Mutating a minibinder against a glycosyl-hydrolase 97 domain

The target is the Glycosyl-hydrolase 97 C-terminal oligomerisation domain-containing protein from a Bacteroidota bacterium.

Target sequence: MDYTPGGYSNNTYDHLTTYGFELALTVILETGIMHHADTPGQTLGLPPYAVDFLKNVPVVWEETKFLAGYPGKDVVIARKNGKRWYIAGVNGENMEKELSIDLARLGTVPANIVLIIDGDGPRDLQSTEISPVDGKLNIRLQPYGGFTGSWE

Starting binder: NARKEFRLAMRIFSGLMKMLAKSDDEDEDVREALWFLAEIVFKIAEKILKEEMEEEKEEKKKQ

Structure prediction before any mutation:
Amino acid sequence: MDYTPGGYSNNTYDHLTTYGFELALTVILETGIMHHADTPGQTLGLPPYAVDFLKNVPVVWEETKFLAGYPGKDVVIARKNGKRWYIAGVNGENMEKELSIDLARLGTVPANIVLIIDGDGPRDLQSTEISPVDGKLNIRLQPYGGFTGSWE
Amino acid sequence: NARKEFRLAMRIFSGLMKMLAKSDDEDEDVREALWFLAEIVFKIAEKILKEEMEEEKEEKKKQ
């Protein structure tokens, strides 16, 4: 069975969901669906840090922690492969929202997280680095938006 | 094209439901995340379909 991930082409959610949402799916969805994310042409037009993320995101996870969400509204998880943790979340609603994500379930709260988040438009991205405050990661999500993050 | 977007959303939803049906090997945290995402994808598919239906009604009023 040949799956083509739809996050970065013209034939997917590109009218409704943001690039940040679609990047988050590489962490949230099962590996079988996302195994073909490295198909040529699907990374065209992405900034270098997003391409690097896609080349390095694991297809197998050793540990998963559900961190936040509500059915049909949003979901945030963290997953681990080797020494590296990834966090990802999506907003399934047509409104901007802020989430305060408690990282206590991870056992050790990272000092610093490298984020990829939505930029000004739905096809814009930005990369930033933040530190949790009081064990919480505070993220603003665009309508139908998303984010990824990672640390060691 | 709204029809292509709808079909893709439903294909993802179907895949999520298949994963949720595999209870023996799934982590509870994974199952919860997949369930929440499935609801999101389904609502997106509904929104795409409703918008297509509204556009068809507006076009018919112009005829």

All structures and binding effects described here are predicted by computer, and none is measured in a laboratory.

1. Q: A colleague thinks I40V makes the binder bind more poorly. Do the predictions agree? A: Yes, far more poorly. I40, on the binder's second helix, rests against target F21, G72, K73, D74 and G92, and with valine no reliable binding pose emerges. Valine is only one carbon shorter, which suggests a site that must be filled closely.

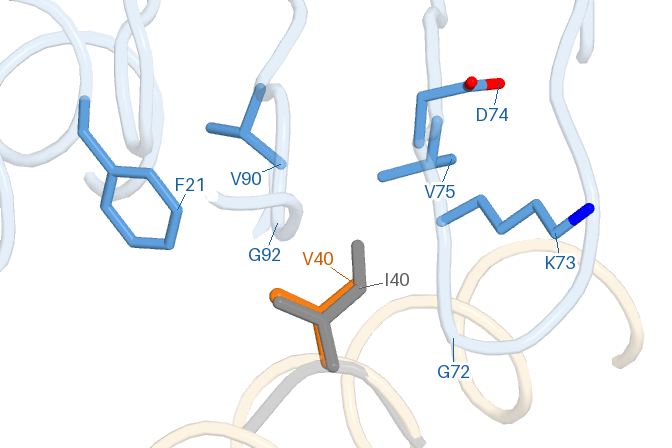
I40V laid onto the starting pose near target F21, G72 and G92, with the old side chain gray, the new one orange and target residues blue. Throughout, dashed lines are the polar contacts of just the one model drawn; some don't hold up in repeat predictions, and the text doesn't count them.

2. Q: Say we engineer K47M into the binder. Is the prediction a gain, a loss or no real change? A: A large loss. K47, further along the second helix, lies against target L16 and Y144, whereas the mutant cannot be placed with confidence. Methionine keeps a long chain but drops the charge. The charge may matter, although lysine's contacts do not show why.

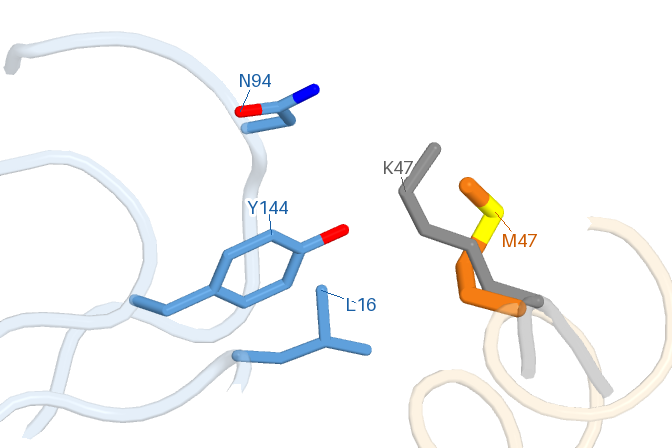
K47M with target L16, N94 and Y144.

3. Q: Would you expect D29S to loosen the modelled hold on the target? A: Yes, greatly. D29, early in the second helix, meets the target strand at T64, K65 and F66, hydrogen-bonds to the F66 backbone and forms a salt bridge with target R105. The mutant has no convincing pose, probably because short, neutral serine cannot replace the carboxylate's bonds.

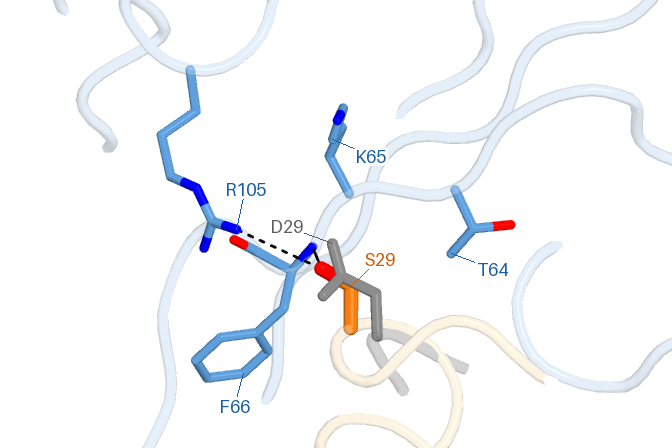
D29S with target T64, K65, F66 and R105.

4. Q: Does M19Q make the binder stickier in the model? A: Yes, stickier, and this mutant becomes the current lead. On the first helix, glutamine touches target E30 and I33 just as methionine does, while binder K43 loses its hydrogen bond to the target G72 backbone. A polar amide may suit the charged E30 better, but the contacts alone do not explain the gain.

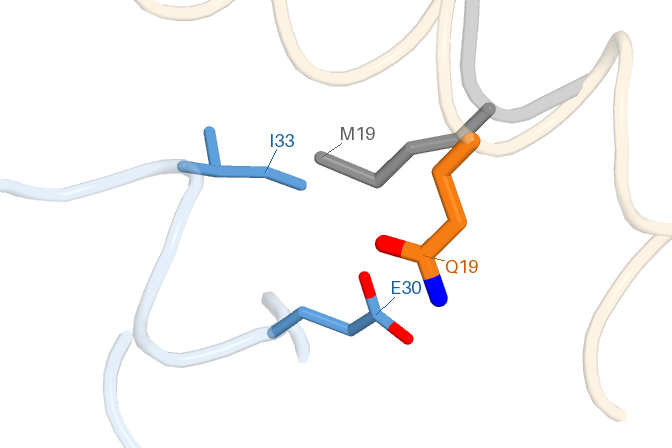
M19Q with target E30 and I33.

5. Q: How does G15F compare with the current lead? A: It is predicted to match it, so it is not kept. G15, on the first helix, only grazes target I33. Phenylalanine reaches target E30 and T31, but binder Q19 loses touch with I33. The ring seems to trade one contact for another.

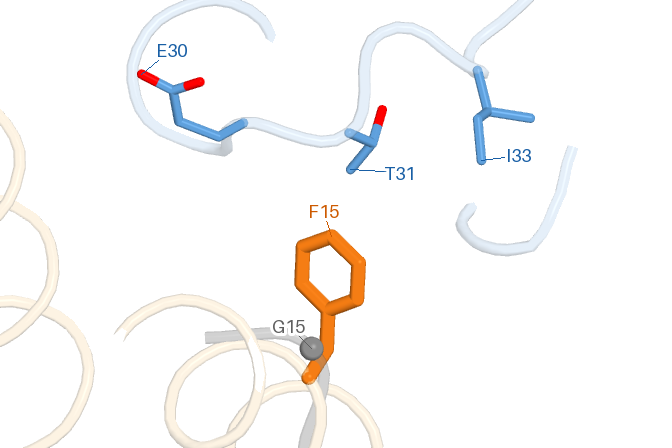
G15F with target E30, T31 and I33.

6. Q: Is predicted binding lower or higher after I40L? A: Much lower. Isoleucine's fit against target F21, G72 to D74 and G92 gives way to an uncertain pose. Leucine is equally large and hydrophobic but branches further from the backbone, so shape appears to matter here as well as size.

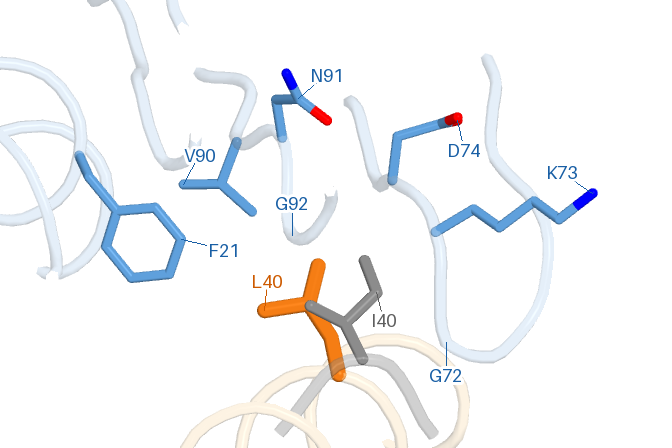
I40L with target F21, G72, K73, D74 and G92.

7. Q: My colleague expects I40V, now made in the lead carrying M19Q, to weaken binding. Is that the prediction? A: Yes, and by a wide margin. Once more, shortening the side chain that meets target F21 and G92 leaves no dependable pose. The gain on the first helix does not make up for it.

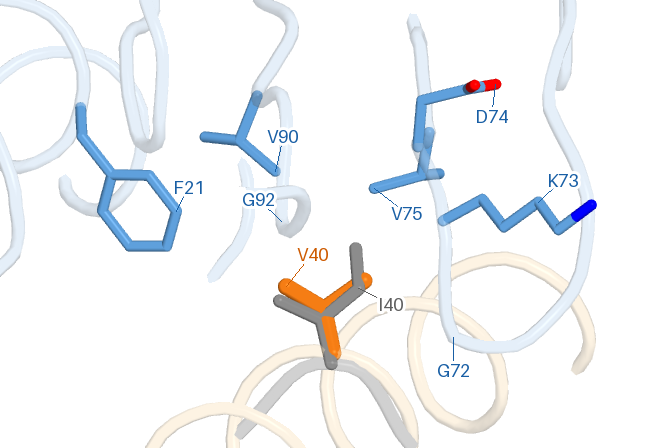
I40V laid onto the lead's pose near target F21, G72 and G92.

8. Q: Suppose we introduce F36I. Gain, loss or no real change in computed binding? A: No real change, and the lead keeps F36. In the middle of the second helix, both side chains cover target F66, G69, Y70, P71 and V75. This largely nonpolar patch apparently accepts a branched hydrophobic group in place of an aromatic ring.

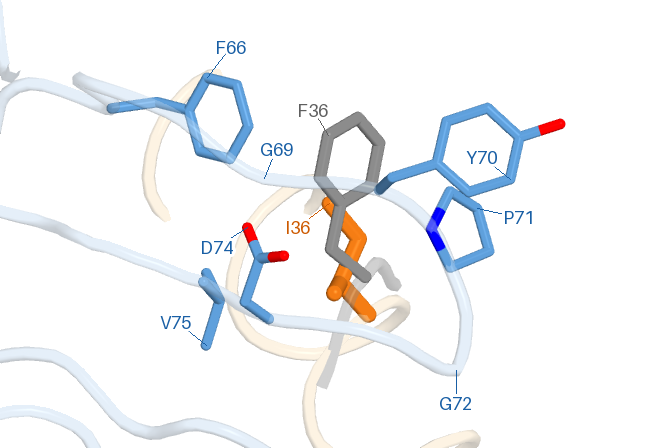
F36I with target F66, G69, Y70, P71 and V75.

9. Q: Would you expect I44V to loosen the predicted hold? A: Yes, it loosens. In the current lead, I44 on the second helix contacts target F21 and Y144. Valine keeps Y144 but exchanges F21 for target L16 and T17, and binder Q19 slips off target I33. The shorter side chain probably fills this hydrophobic spot less well.

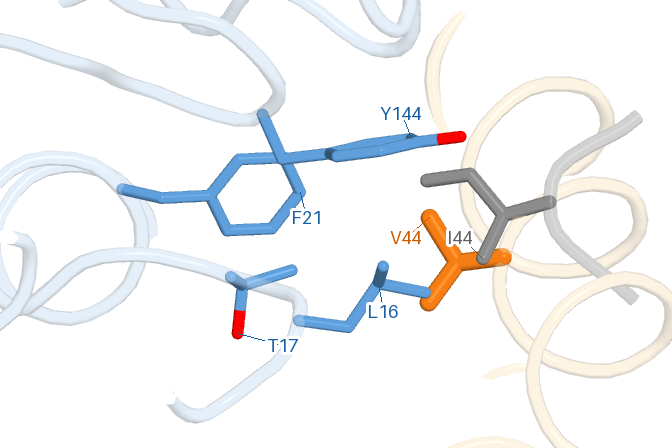
I44V with target L16, T17, F21 and Y144.

10. Q: Is the binder predicted to be stickier with L37E? A: No, far less sticky. L37, on the second helix, nestles against target L25, I28 and L29, and the glutamate mutant finds no trustworthy pose. Burying a charge among these oily side chains is likely to be costly.

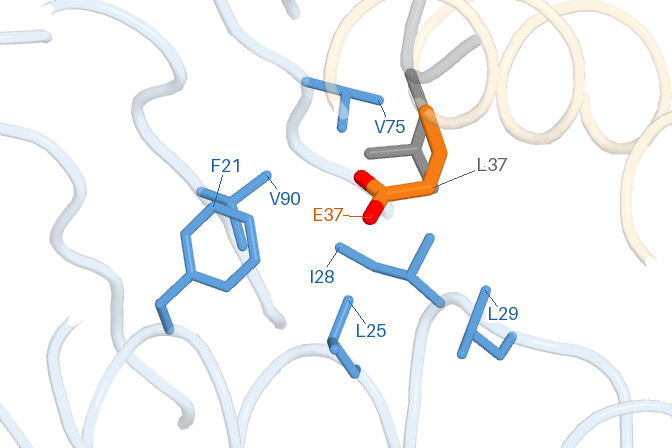
L37E with target L25, I28 and L29.

11. Q: How does E39L measure up to the current lead? A: About equally in the model, and it is not carried forward. Either side chain leans from the second helix onto target P71. Elsewhere, binder K43 regains its hydrogen bond to the target G72 backbone, while binder E5 comes near the like charge of target D14. Position 39 seems not to need its charge.

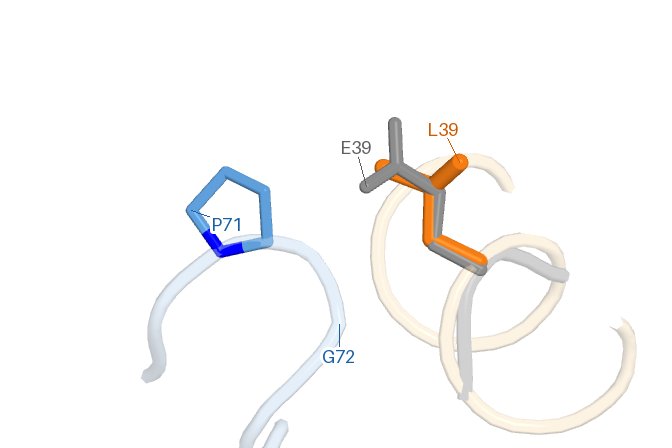
E39L with target P71 and G72.

12. Q: Does I44T leave computed binding lower or higher? A: Far lower. Isoleucine sits against target F21 and Y144, but threonine yields no well-defined pose. It is shaped like valine, with a hydroxyl replacing a methyl, so the steeper fall suggests that polarity adds a penalty to that of lost size.

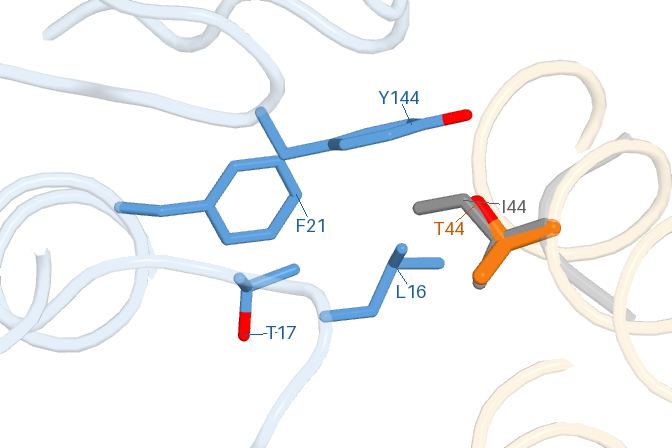
I44T with target L16, T17, F21 and Y144.

13. Q: Is my colleague right that F36D should bind more poorly than the current lead? A: Yes, it is predicted to be far poorer. Aspartate still touches target F66, Y70, P71 and V75 but loses G69. It hydrogen-bonds to the target Y70 backbone, and its own backbone bonds to that of target G72. These bonds apparently cannot repay the loss of hydrophobic cover, which isoleucine preserves.

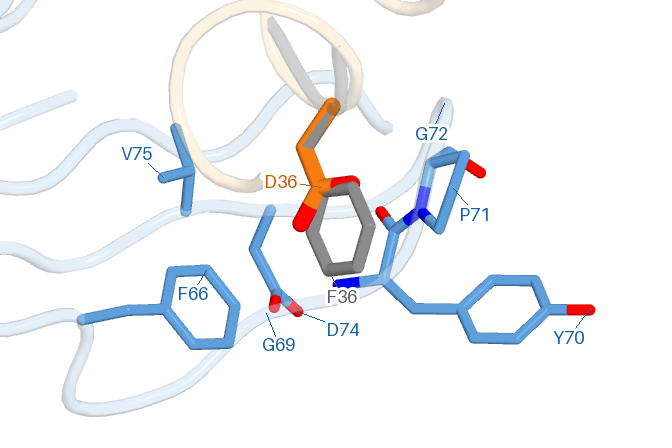
F36D with target F66, Y70, P71, G72 and V75.

14. Q: Say we build in E5Y. Does the model give a gain, a loss or no real change? A: A loss. E5, early in the first helix, touches target D14 and H15 and hydrogen-bonds to the H15 backbone. Tyrosine instead meets target G7 and Y13, bonding to the G7 backbone, and binder K43 recovers its bond to target G72. Giving up the grip around H15 seems to cost more than these contacts return.

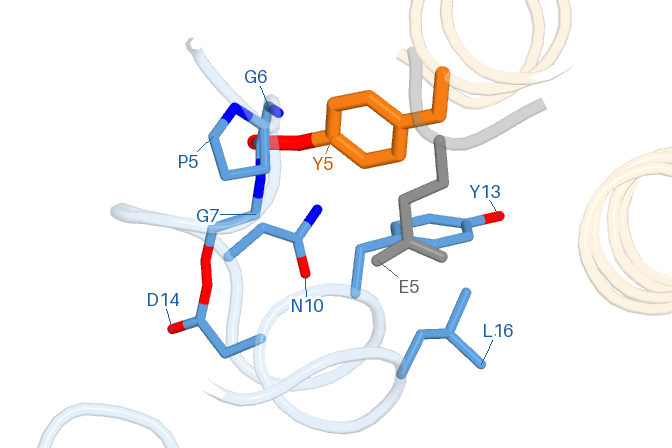
E5Y with target G7, Y13, D14 and L16.

15. Q: Would you expect A9Y to loosen the computed hold? A: No, it tightens it, and the mutation joins M19Q in the current lead. A9, on the first helix, makes no lasting contact. Tyrosine rests on target T17 and hydrogen-bonds to both its side chain and its backbone, while binder E5 now bonds to the target L16 backbone. Anchoring this target loop probably outweighs the approach of binder E26 to the like-charged target E30.

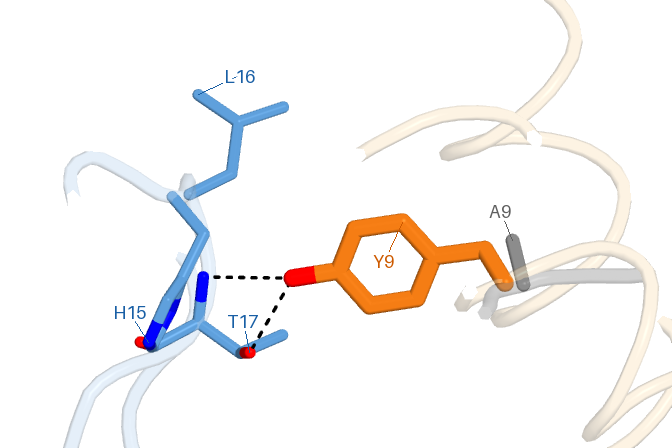
A9Y with target H15, L16 and T17.

16. Q: Does I40D make for a stickier binder in the predictions? A: No, a far less sticky one, whose position on the target is unclear. Aspartate removes hydrophobic bulk beside target F21 and would bring a negative charge near target D74. As with valine and leucine, losing isoleucine's particular fit may be reason enough.

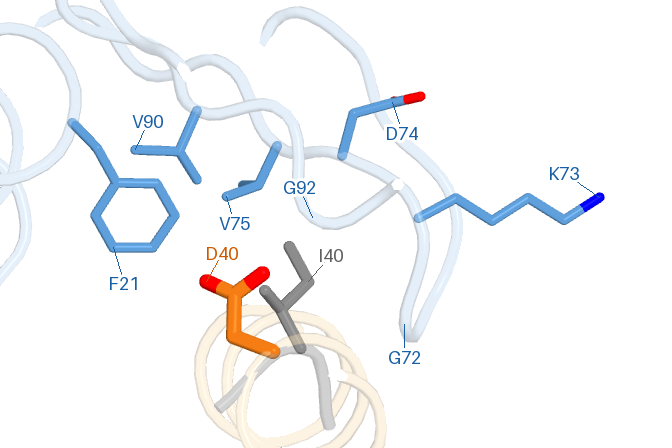
I40D laid onto the lead's pose near target F21, D74 and G92.

17. Q: How does E5D fare against the current lead? A: It is predicted to do about as well, so E5 stays. Both acids touch target H15 and hydrogen-bond to the target L16 backbone. Unlike tyrosine, aspartate preserves the link to this part of the loop, which suggests that the link matters more than the exact side-chain length.

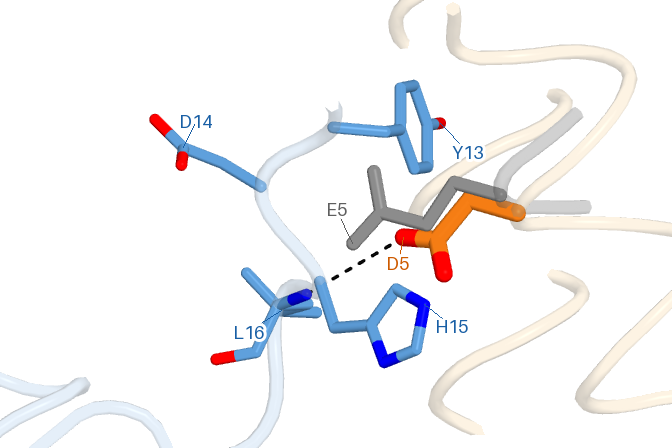
E5D with target D14, H15 and L16.

18. Q: Is modelled binding lower or higher with L8F? A: Higher, and the mutation enters the current lead. L8, on the first helix, touches target Y8, whereas phenylalanine lies against target H15, E22, A37 and D38. Binder Y9 also gains a hydrogen bond to the target L16 backbone, and binder E26 is no longer close to target E30. The broad ring probably helps by spanning the target's loop and nearby helices.

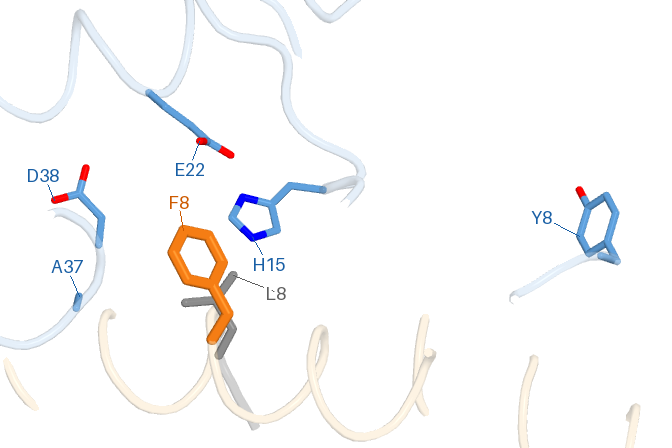
L8F with target Y8, H15, E22, A37 and D38.

19. Q: A colleague thinks I12L binds more poorly than the current lead. Do the predictions bear that out? A: No, binding is comparable, though the mutation is not kept. I12, on the first helix, sits against target L29 and A37, while leucine only brushes target L25, L29 and I33. The lighter contact carries no clear cost, so this site seems less particular about shape than position 40.

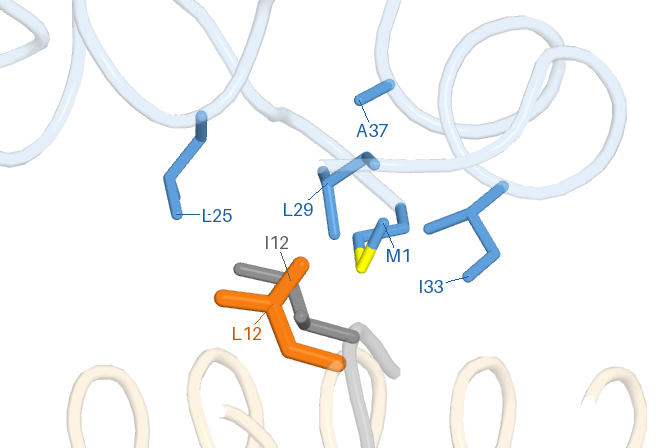
I12L with target L25, L29, I33 and A37.

The best design overall is M19Q/A9Y/L8F, which has a confidently modelled interface and is predicted to bind far better than the starting binder.

Final binder: NARKEFRFYMRIFSGLMKQLAKSDDEDEDVREALWFLAEIVFKIAEKILKEEMEEEKEEKKKQ

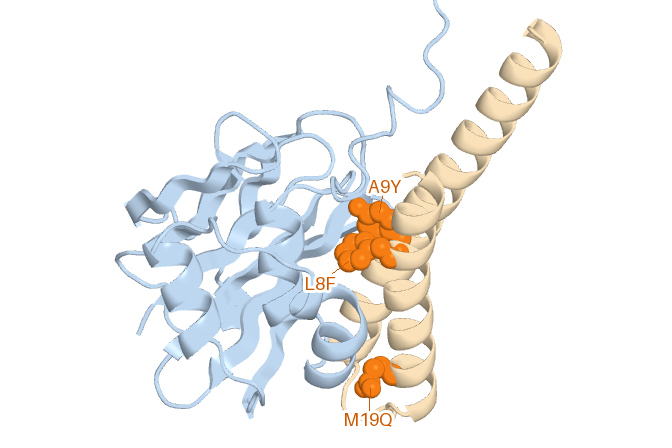
The final complex, with the target pale blue, the binder pale orange and the side chains that differ from the start as orange spheres.

The predictions favor a closely fitted hydrophobic core on the binder's second helix: L37 against target L25, I28 and L29, I40 against target F21 and G92, and I44 beside target Y144. Position 36 needs hydrophobic cover for the target patch around F66 and P71, from either phenylalanine or isoleucine. Flanking this core, they favor keeping D29, paired with target R105 and the F66 backbone, and K47, against target L16 and Y144.

On the binder's first helix, the predictions favor phenylalanine at 8, a hydrogen-bonding tyrosine at 9 for target T17, glutamine at 19 beside target E30, and either acid at 5 near target H15. Binder positions 12, 15 and 39 each tolerate the one substitution tried. The changes to avoid are acids at 36, 37 or 40, smaller or polar side chains at 44, serine at 29, methionine at 47, tyrosine at 5, and even conservative replacements of I40.